Shaping a minibinder against a bacterial acetyltransferase

A tyrosine on a surface loop marks our binding site, with a short helix to one side and a stretch of sheet bearing both greasy and acidic side chains to the other. The target is the [ribosomal protein bS18]-alanine N-acetyltransferase of Falseniella ignava, and the binder is a 70-residue miniprotein that meets it with two helices. All structures here, and all verdicts on whether binding rises, falls or holds, come from computation rather than measurement.

Target: MQRLTGKQLTPAQKELIIESFSEFNDTLATFRTERDNPYTVYYIEEGIGYVAGVELAGELEILRCYISPAYRGQGYGYELLRSVLEQTTLERCFLEVRVSNQRARSLYERVGFVTLDVRRNYYKNPNEDAIIMEWSEANFDNETNFSH

Starting binder: MSAKRLEKFEQVREWLESQIEHYENAEIDDSEEFEEYEDEVFGRMEKVMEIHLGSEEAIEAFFEWVEENS

In silico complex, binder last:
């Protein structure tokens, strides 16, 4: 897994991200705006998948988690997310997910995300509530039973 | 203001400045396509402020800080 800024993306890595556009309603315009921002990060497993996010002051908002179709159902999503969360500078991580997306929610829960909030009518086309999920360094420590 | 809050304010401001610059220089001729782009860009700005600043108090303090340091 490599951690990259938008300026560090190779043509092959951009092609992997563009491959995901149809799943996330991204465009070349929104992708350019995203990758030109100095706080955008890409965590890439070459040829397999990526996590895109905004990383500010040790806090990461996950924008997308994508695994190329040929590699789905094989645990790559779990391993990629786990590797991202193991970054020593990362204190907290946030994401939003459609309430109906049970598969993604289960994956996020397995790597240690918990529900923080529910936002009504957050998504459009179709309208749907979002679940806001959080992972934090403190929650990880609690799971190792340091509390007592 | 704490060092951690100042770090967040500086990085959120820099993040927003990049988004605004790109939005102002966007060359999208189709009005419907531009409206969708505009909604996406400004929607992202709101989300970043909510996530990283966290409260209405912090967001208000952020904008006051930006005005004083511009």
């Amino acid at each position: 897994m490599q951690r990259l800024t938008g300026k560090q993306l190779t043509p092959a890595q951009k092609e992997l991200i563009i491959e995901s556009f149809s799943e996330f309603n991204d465009t070349l315009a929104t992708f350019r705006t995203e990758r030109d921002n100095p706080y955008t990060v890409y965590y890439i497993e070459e040829g397999i998948g990526y996590v895109a996010g905004v990383e500010l002051a040790g806090e990461l908002e996950i924008l997308r988690c994508y695994i190329s179709p040929a590699y789905r159902g094989q645990g790559y999503g779990y391993e990629l997310l786990r590797s991202v969360l193991e970054q020593t500078t990362l204190e907290r991580c946030f994401l939003e997910v459609r309430v109906s997306n049970q598969r993604a929610r289960s994956l996020y829960e397995r790597v240690g995300f918990v529900t923080l909030d529910v936002r009504r009518n957050y998504y459009k086309n179709p309208n749907e509530d979002a679940i806001i999920m959080e992972w934090s360094e403190a929650n990880f420590d609690n799971e190792t039973n340091f509390s007592h | 203001m704490s060092a951690k809050r100042l770090e967040k304010f500086e990085q959120v401001r820099e993040w927003l400045e990049s988004q605004i610059e790109h939005y102002e220089n966007a060359e999208i001729d189709d009005s419907e396509e531009f409206e969708e782009y505009e909604d996406e860009v400004f929607g992202r700005m709101e989300k970043v402020m909510e996530i990283h600043l966290g409260s209405e108090e912090a967001i208000e303090a952020f904008f006051e800080w930006v005005e004083e340091n511009s």

Each mutant is compared with the parent sequence, meaning the best design so far. Replacements are always in the binder.

We begin with Q11A. Gln11, in the first helix, lies against that loop tyrosine, the target's Tyr39, and hydrogen-bonds to the backbone of its Ala57. Introduce alanine and you get a large decline in predicted binding. Ala11 touches Tyr39 and Leu56, but a methyl group cannot make the hydrogen bond, which probably helps seat the helix.

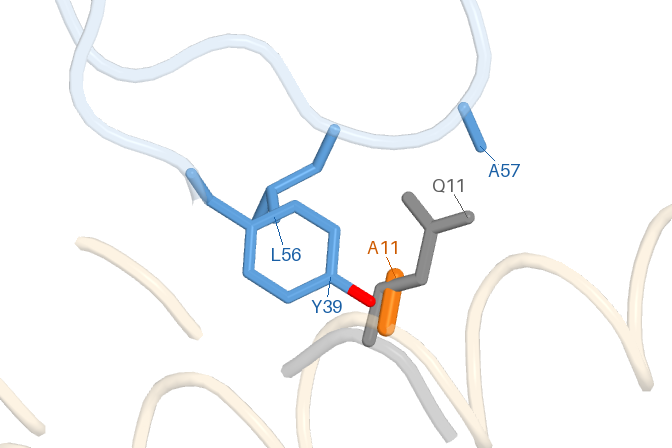
Q11A beside the target's Tyr39, Leu56 and Ala57, with the old side chain gray, the new one orange and target residues blue. Throughout, dashed lines are the polar contacts of just the one model drawn; the text goes by what most predictions agree on, which may be fewer bonds.

Val48, in the second helix, only grazes the target's Leu56 and Glu61. With V48A, the binder is predicted to bind much as before. Alanine still brushes Glu61, and so marginal a contact apparently has little to lose. We keep valine.

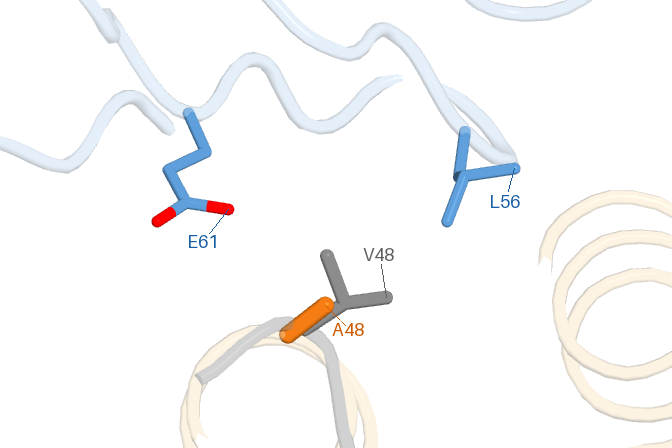
V48A with the target's Leu56 and Glu61.

Next comes H52R, at a second-helix histidine that rests on the target's Leu56 and Glu59 and hydrogen-bonds to the latter. The computed outcome is a steep decline. Arginine gains a salt bridge to Glu59, backbone hydrogen bonds and contact with Phe94, yet the first helix loses contacts with the target's Asn37 and Ala57. Perhaps the long, charged side chain fits only at its neighbors' expense.

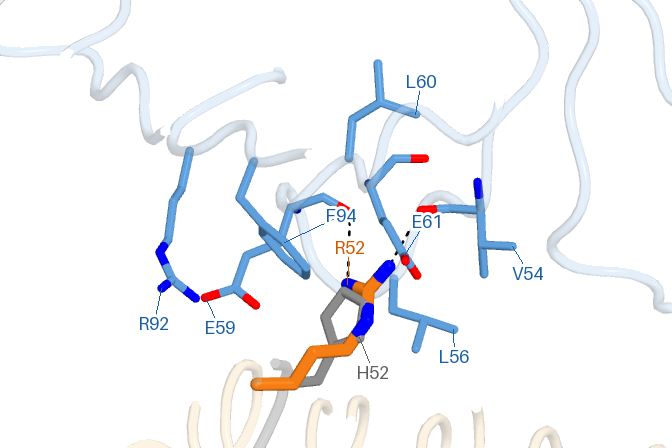
H52R among the target's Val54, Leu56, Glu59 and Phe94.

Glu7, in the first helix, leans on the target's Ala57. Introduce E7W and predicted binding drops sharply. No reliable pose emerges, so we can only suspect that the indole is too bulky beside this loop.

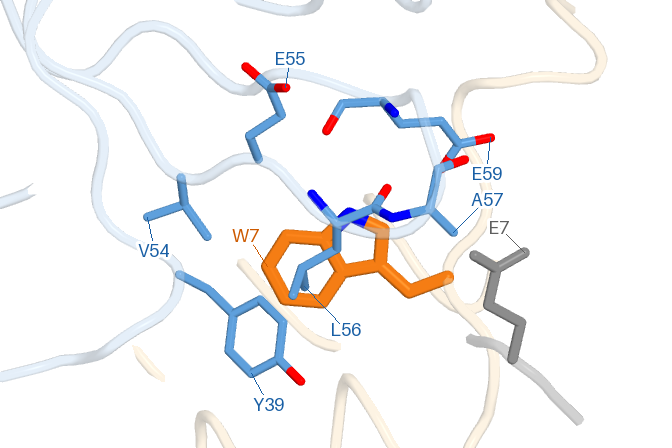
E7W overlaid on the parent's pose, near the target's Leu56, Ala57 and Glu59.

Gln19, also in the first helix, hydrogen-bonds to the target's Asn37. With Q19M, the binder is expected to bind more avidly. Methionine gives up that bond and settles against Thr33 on the target's helix. Covering a threonine methyl may be worth more than a hydrogen bond that water can also supply. Q19M joins the parent sequence.

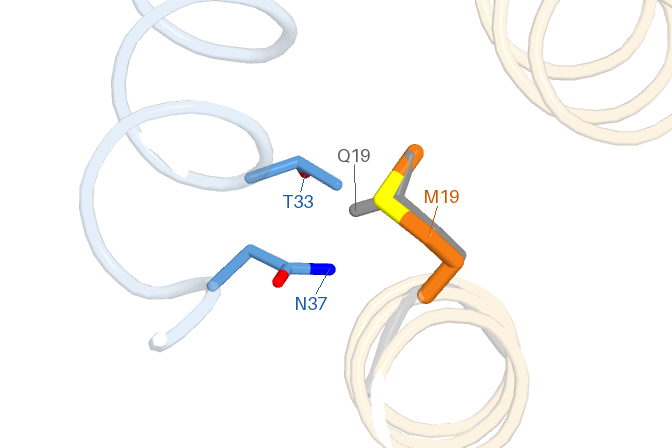
Q19M with the target's Thr33 and Asn37.

Now take K4I+Q11I+Y37S. Lys4 pairs with the target's Glu91, Gln11 bonds to its Ala57 backbone, and the binder's Tyr37 covers Ala29 and Thr30 while hydrogen-bonding to Thr33. The predicted outcome is a large decline. The complex cannot be modelled with confidence, and with several polar anchors altered together, we cannot assign the blame.

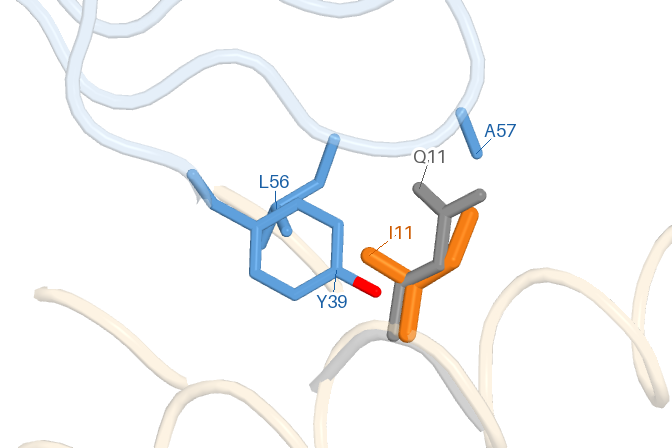
Q11I overlaid on the parent's pose, with the target's Tyr39, Leu56 and Ala57.

Y37H alters only that second-helix tyrosine lying across the target's Ala29, Thr30 and Thr33. Introduce it and you get much weaker predicted binding. Histidine merely skims Ala29 and Thr33, and the binder's His22 picks up a hydrogen bond to Thr33. The smaller ring probably lacks the reach to cover this helix.

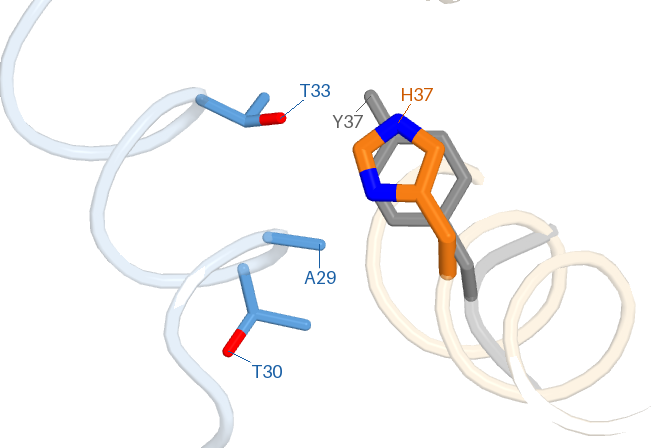
Y37H facing the target's Ala29, Thr30 and Thr33.

In W15P+M19Q+K47R, we replace Trp15, which contacts the target's Asn37, Tyr39 and Val54, along with Met19 on Thr33 and Lys47 on Tyr122. This mutant is expected to bind far less avidly. It has no trustworthy pose. Proline, which disrupts helices, is a natural suspect, though its effect is not isolated.

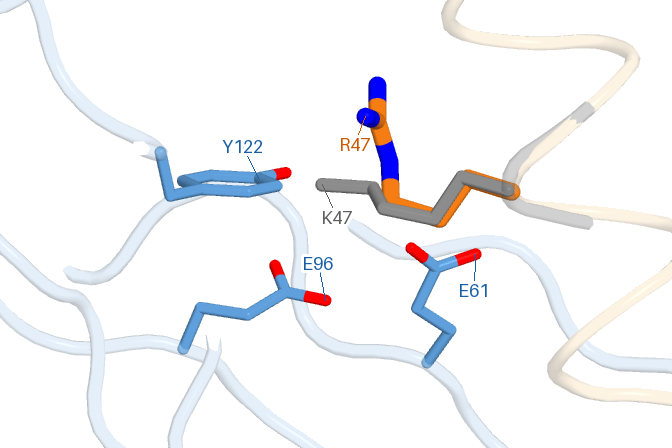
K47R overlaid on the parent's pose, near the target's Glu61, Glu96 and Tyr122.

With Q11R we return to the glutamine between the target's Tyr39 and Ala57. The computed result is a severe decline, with no dependable pose. Arginine can donate hydrogen bonds, but taken with the alanine mutant, this suggests that the position needs glutamine's particular length and neutral amide.

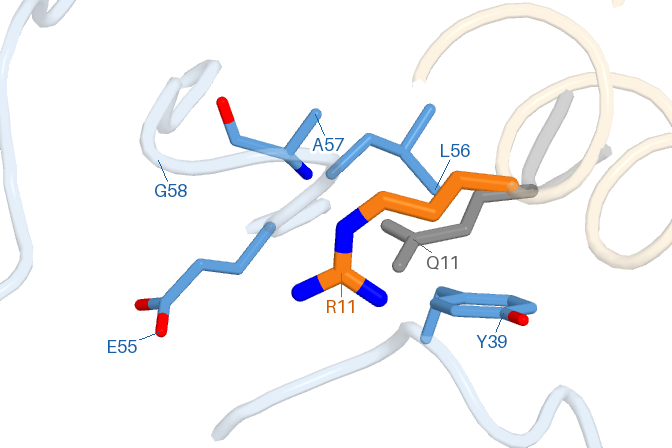
Q11R overlaid on the parent's pose, beside the target's Tyr39, Leu56 and Ala57.

Consider K4R+K8F+S18Y, all in the first helix. The lysines form salt bridges to the target's Glu91 and Glu59 respectively, and Ser18 touches its Asn37. Introduce these and predicted binding falls a long way. No convincing complex forms; added bulk may be responsible, but we cannot say where.

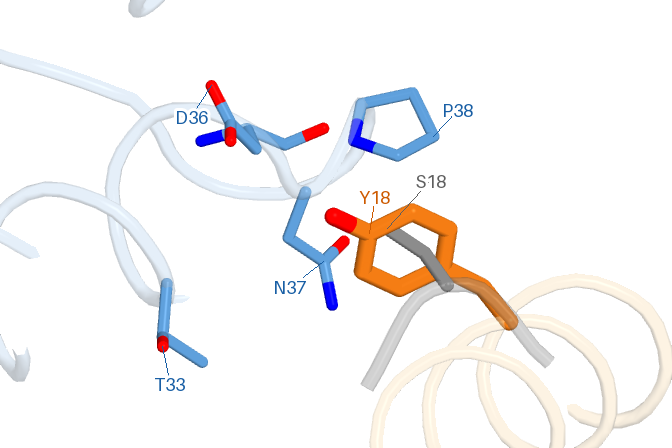
S18Y near the target's Thr33, Asp36, Asn37 and Pro38.

K8Y changes only the lysine paired with the target's Glu59. The binder is then predicted to bind much less avidly. Tyrosine lies against Ala57 and Glu59 and hydrogen-bonds to the glutamate, so the contacts offer no clear explanation. A rigid ring may sit poorly where a flexible chain fits.

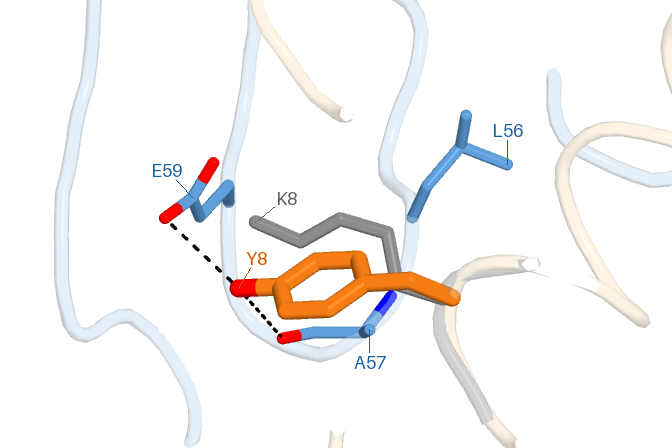
K8Y with the target's Leu56, Ala57 and Glu59.

Y37N revisits the tyrosine spanning the target's Ala29, Thr30 and Thr33. The predicted outcome is a large decline. Asparagine hardly reaches any of them and makes no hydrogen bond to Thr33. As with histidine, polarity seems no substitute for size.

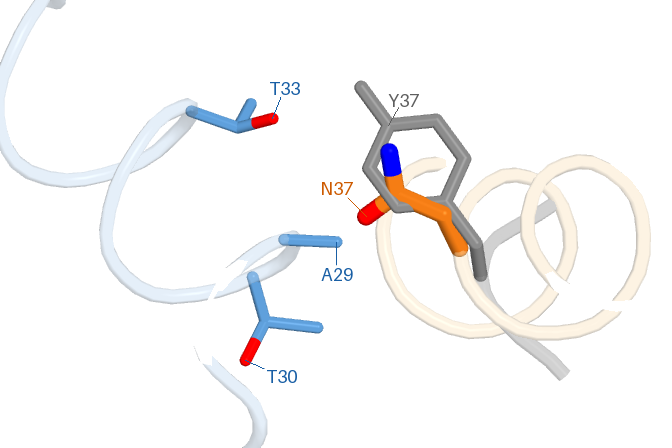
Y37N facing the target's Ala29, Thr30 and Thr33.

One helical turn along, the binder's Glu40 rests on the target's Thr30. Introduce E40Y and you get an improvement in predicted binding. The ring covers both Thr30 and Thr33, while the binder's Tyr37 lets go of Thr30 and its Arg44 forms a salt bridge to the target's Glu61. An aromatic face plausibly suits these threonines better than a carboxylate does. We carry E40Y forward.

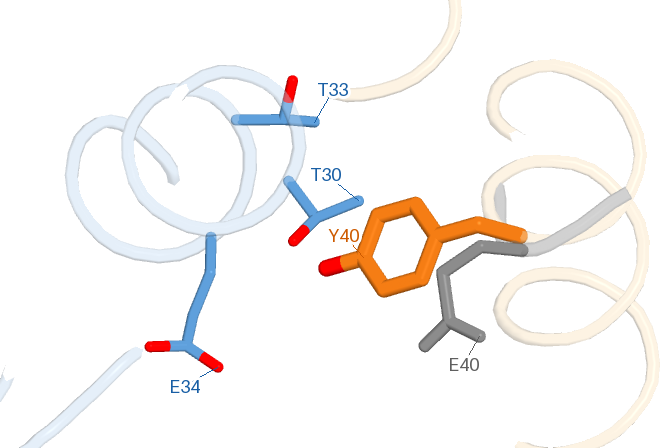
E40Y with the target's Thr30, Thr33 and Glu34.

Now consider K8M+H22S+H52F. Lys8 pairs with the target's Glu59 but sits near the like charge of its Arg92. His22 touches Thr33 and bonds to Asp36, and His52 touches Leu56 and bonds to Glu59. This mutant is expected to bind more avidly. Met8 lies along Leu56, Ala57 and Glu59, Ser22 keeps the Thr33 contact, and Phe52 spreads over Val54, Leu56, Glu59 and Glu61. The binder's Lys4 now pairs with Glu59. Better nonpolar cover around Leu56 and relief of repulsion are likely contributors, though no single replacement can claim the credit. All three enter the parent sequence.

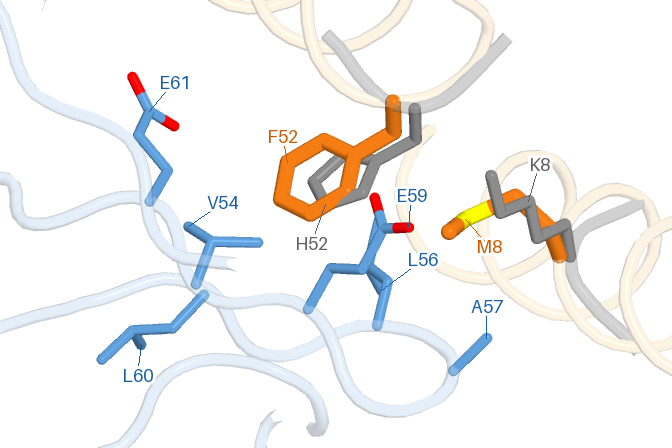
H52F and K8M around the target's Val54, Leu56, Ala57, Glu59 and Glu61.

E50Q neutralizes a second-helix glutamate that forms a salt bridge with the target's Arg119. The computed outcome is essentially no change. Glutamine only brushes the arginine, suggesting that this ion pair contributes little. Glutamate stays.

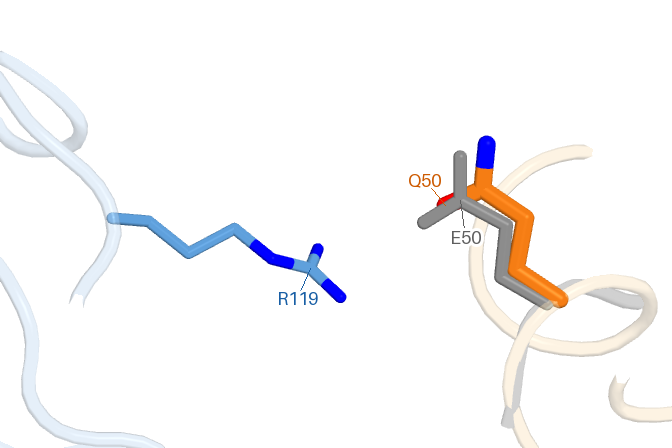
E50Q beside the target's Arg119.

The neighboring Ile51 presses on the target's Glu61 and Phe94. Introduce I51T and you get no real shift in predicted binding. Threonine loses Glu61 but keeps Phe94, so a smaller branched side chain seems sufficient. The parent sequence is unchanged.

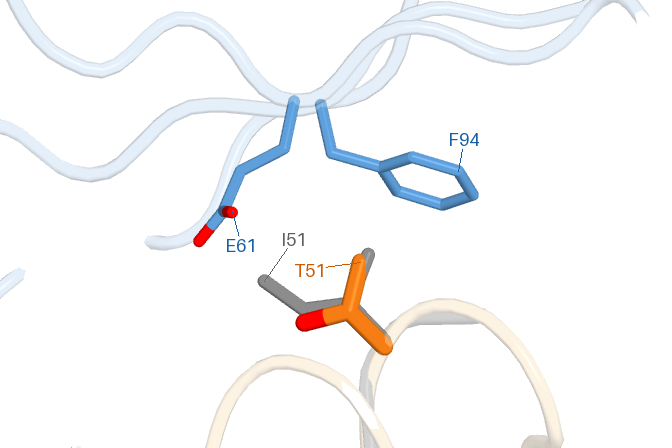
I51T with the target's Glu61 and Phe94.

Trp15 lies against the target's Asn37, Tyr39 and Val54, with a backbone hydrogen bond to Asn37. With W15Q, the binder is predicted to bind less avidly. Glutamine adds a hydrogen bond to Asn37 but leaves Tyr39 and Val54, and the binder's Met19 slips off Thr33. The indole's broad surface is probably what matters.

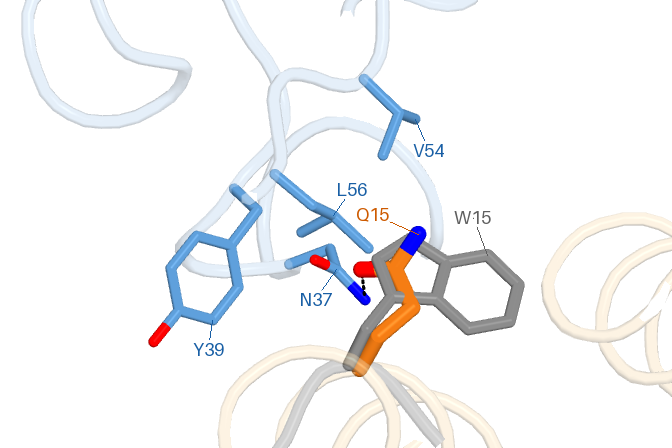
W15Q among the target's Asn37, Tyr39, Val54 and Leu56.

S22Q lengthens the serine touching the target's Thr33. The predicted outcome is about the same binding. Glutamine makes the same contact, so the extra length appears to add nothing, and we retain serine.

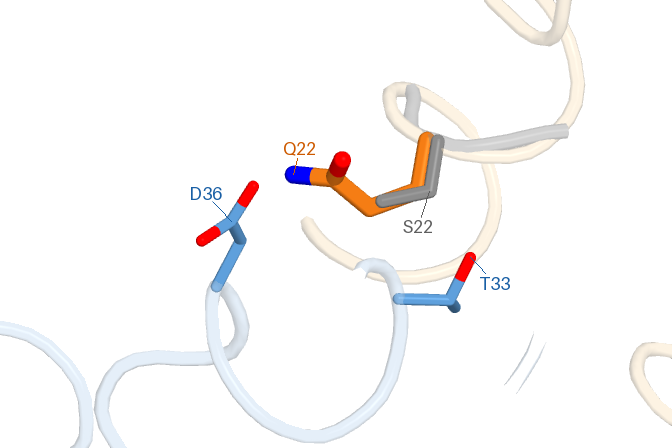
S22Q near the target's Thr33 and Asp36.

In Q11F+K47L+E50D, we replace Gln11, which touches the target's Tyr39 and Leu56 and bonds to Ala57; Lys47, which pairs with Glu96 and bonds to Tyr122; and Glu50, the partner of Arg119. Introduce these and predicted binding declines greatly. The pose shifts, with Phe11 on Leu56, Ala57 and Glu59, Leu47 on Phe94, Glu96 and Ile132, and Asp50 still paired with Arg119. The binder's Lys4 loses its salt bridges. Removing Gln11 fits the earlier losses, but the other replacements may share responsibility.

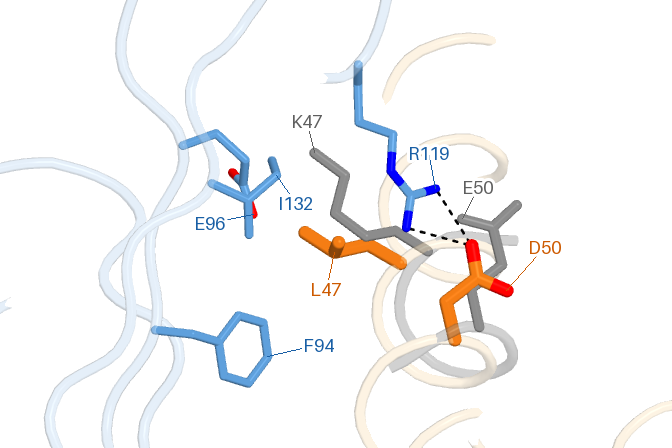
K47L and E50D near the target's Phe94, Glu96, Arg119 and Ile132, with the parent overlaid on the mutant's pose.

The best design overall carries K8M+Q19M+H22S+E40Y+H52F. Its interface is confidently modelled, and it is predicted to bind far better than the starting binder.

Final binder: MSAKRLEMFEQVREWLESMIESYENAEIDDSEEFEEYEDYVFGRMEKVMEIFLGSEEAIEAFFEWVEENS

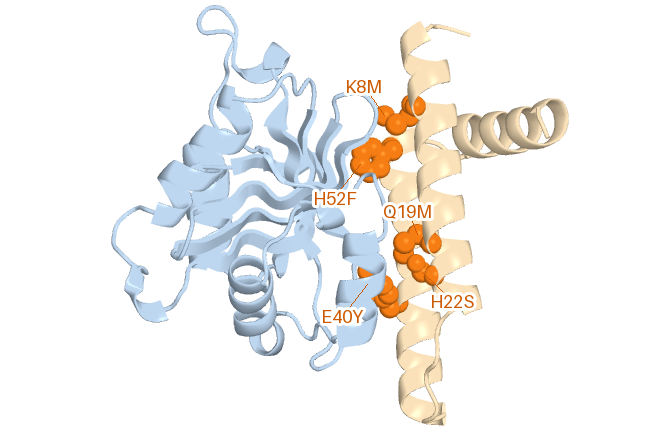
The final complex, with the target pale blue, the binder pale orange and side chains that differ from the start as orange spheres.

What does this target want? The predictions favor a binder with Gln11 bonded to the target's Ala57 backbone and a broad Trp15 against its Asn37, Tyr39 and Val54. Over the target's helix, from Ala29 to Thr33, they favor large side chains with nonpolar surface: the binder's Tyr37, Tyr40 and Met19. Around the target's Leu56 they favor Met8 and Phe52, judged only together with Ser22. Binder positions 22, 48, 50 and 51 tolerate the modest changes tried. The predictions argue against replacing Gln11, shrinking residues 15 or 37, putting bulky rings at 7 or 8, or placing arginine at 52, where new polar contacts accompany a much poorer result.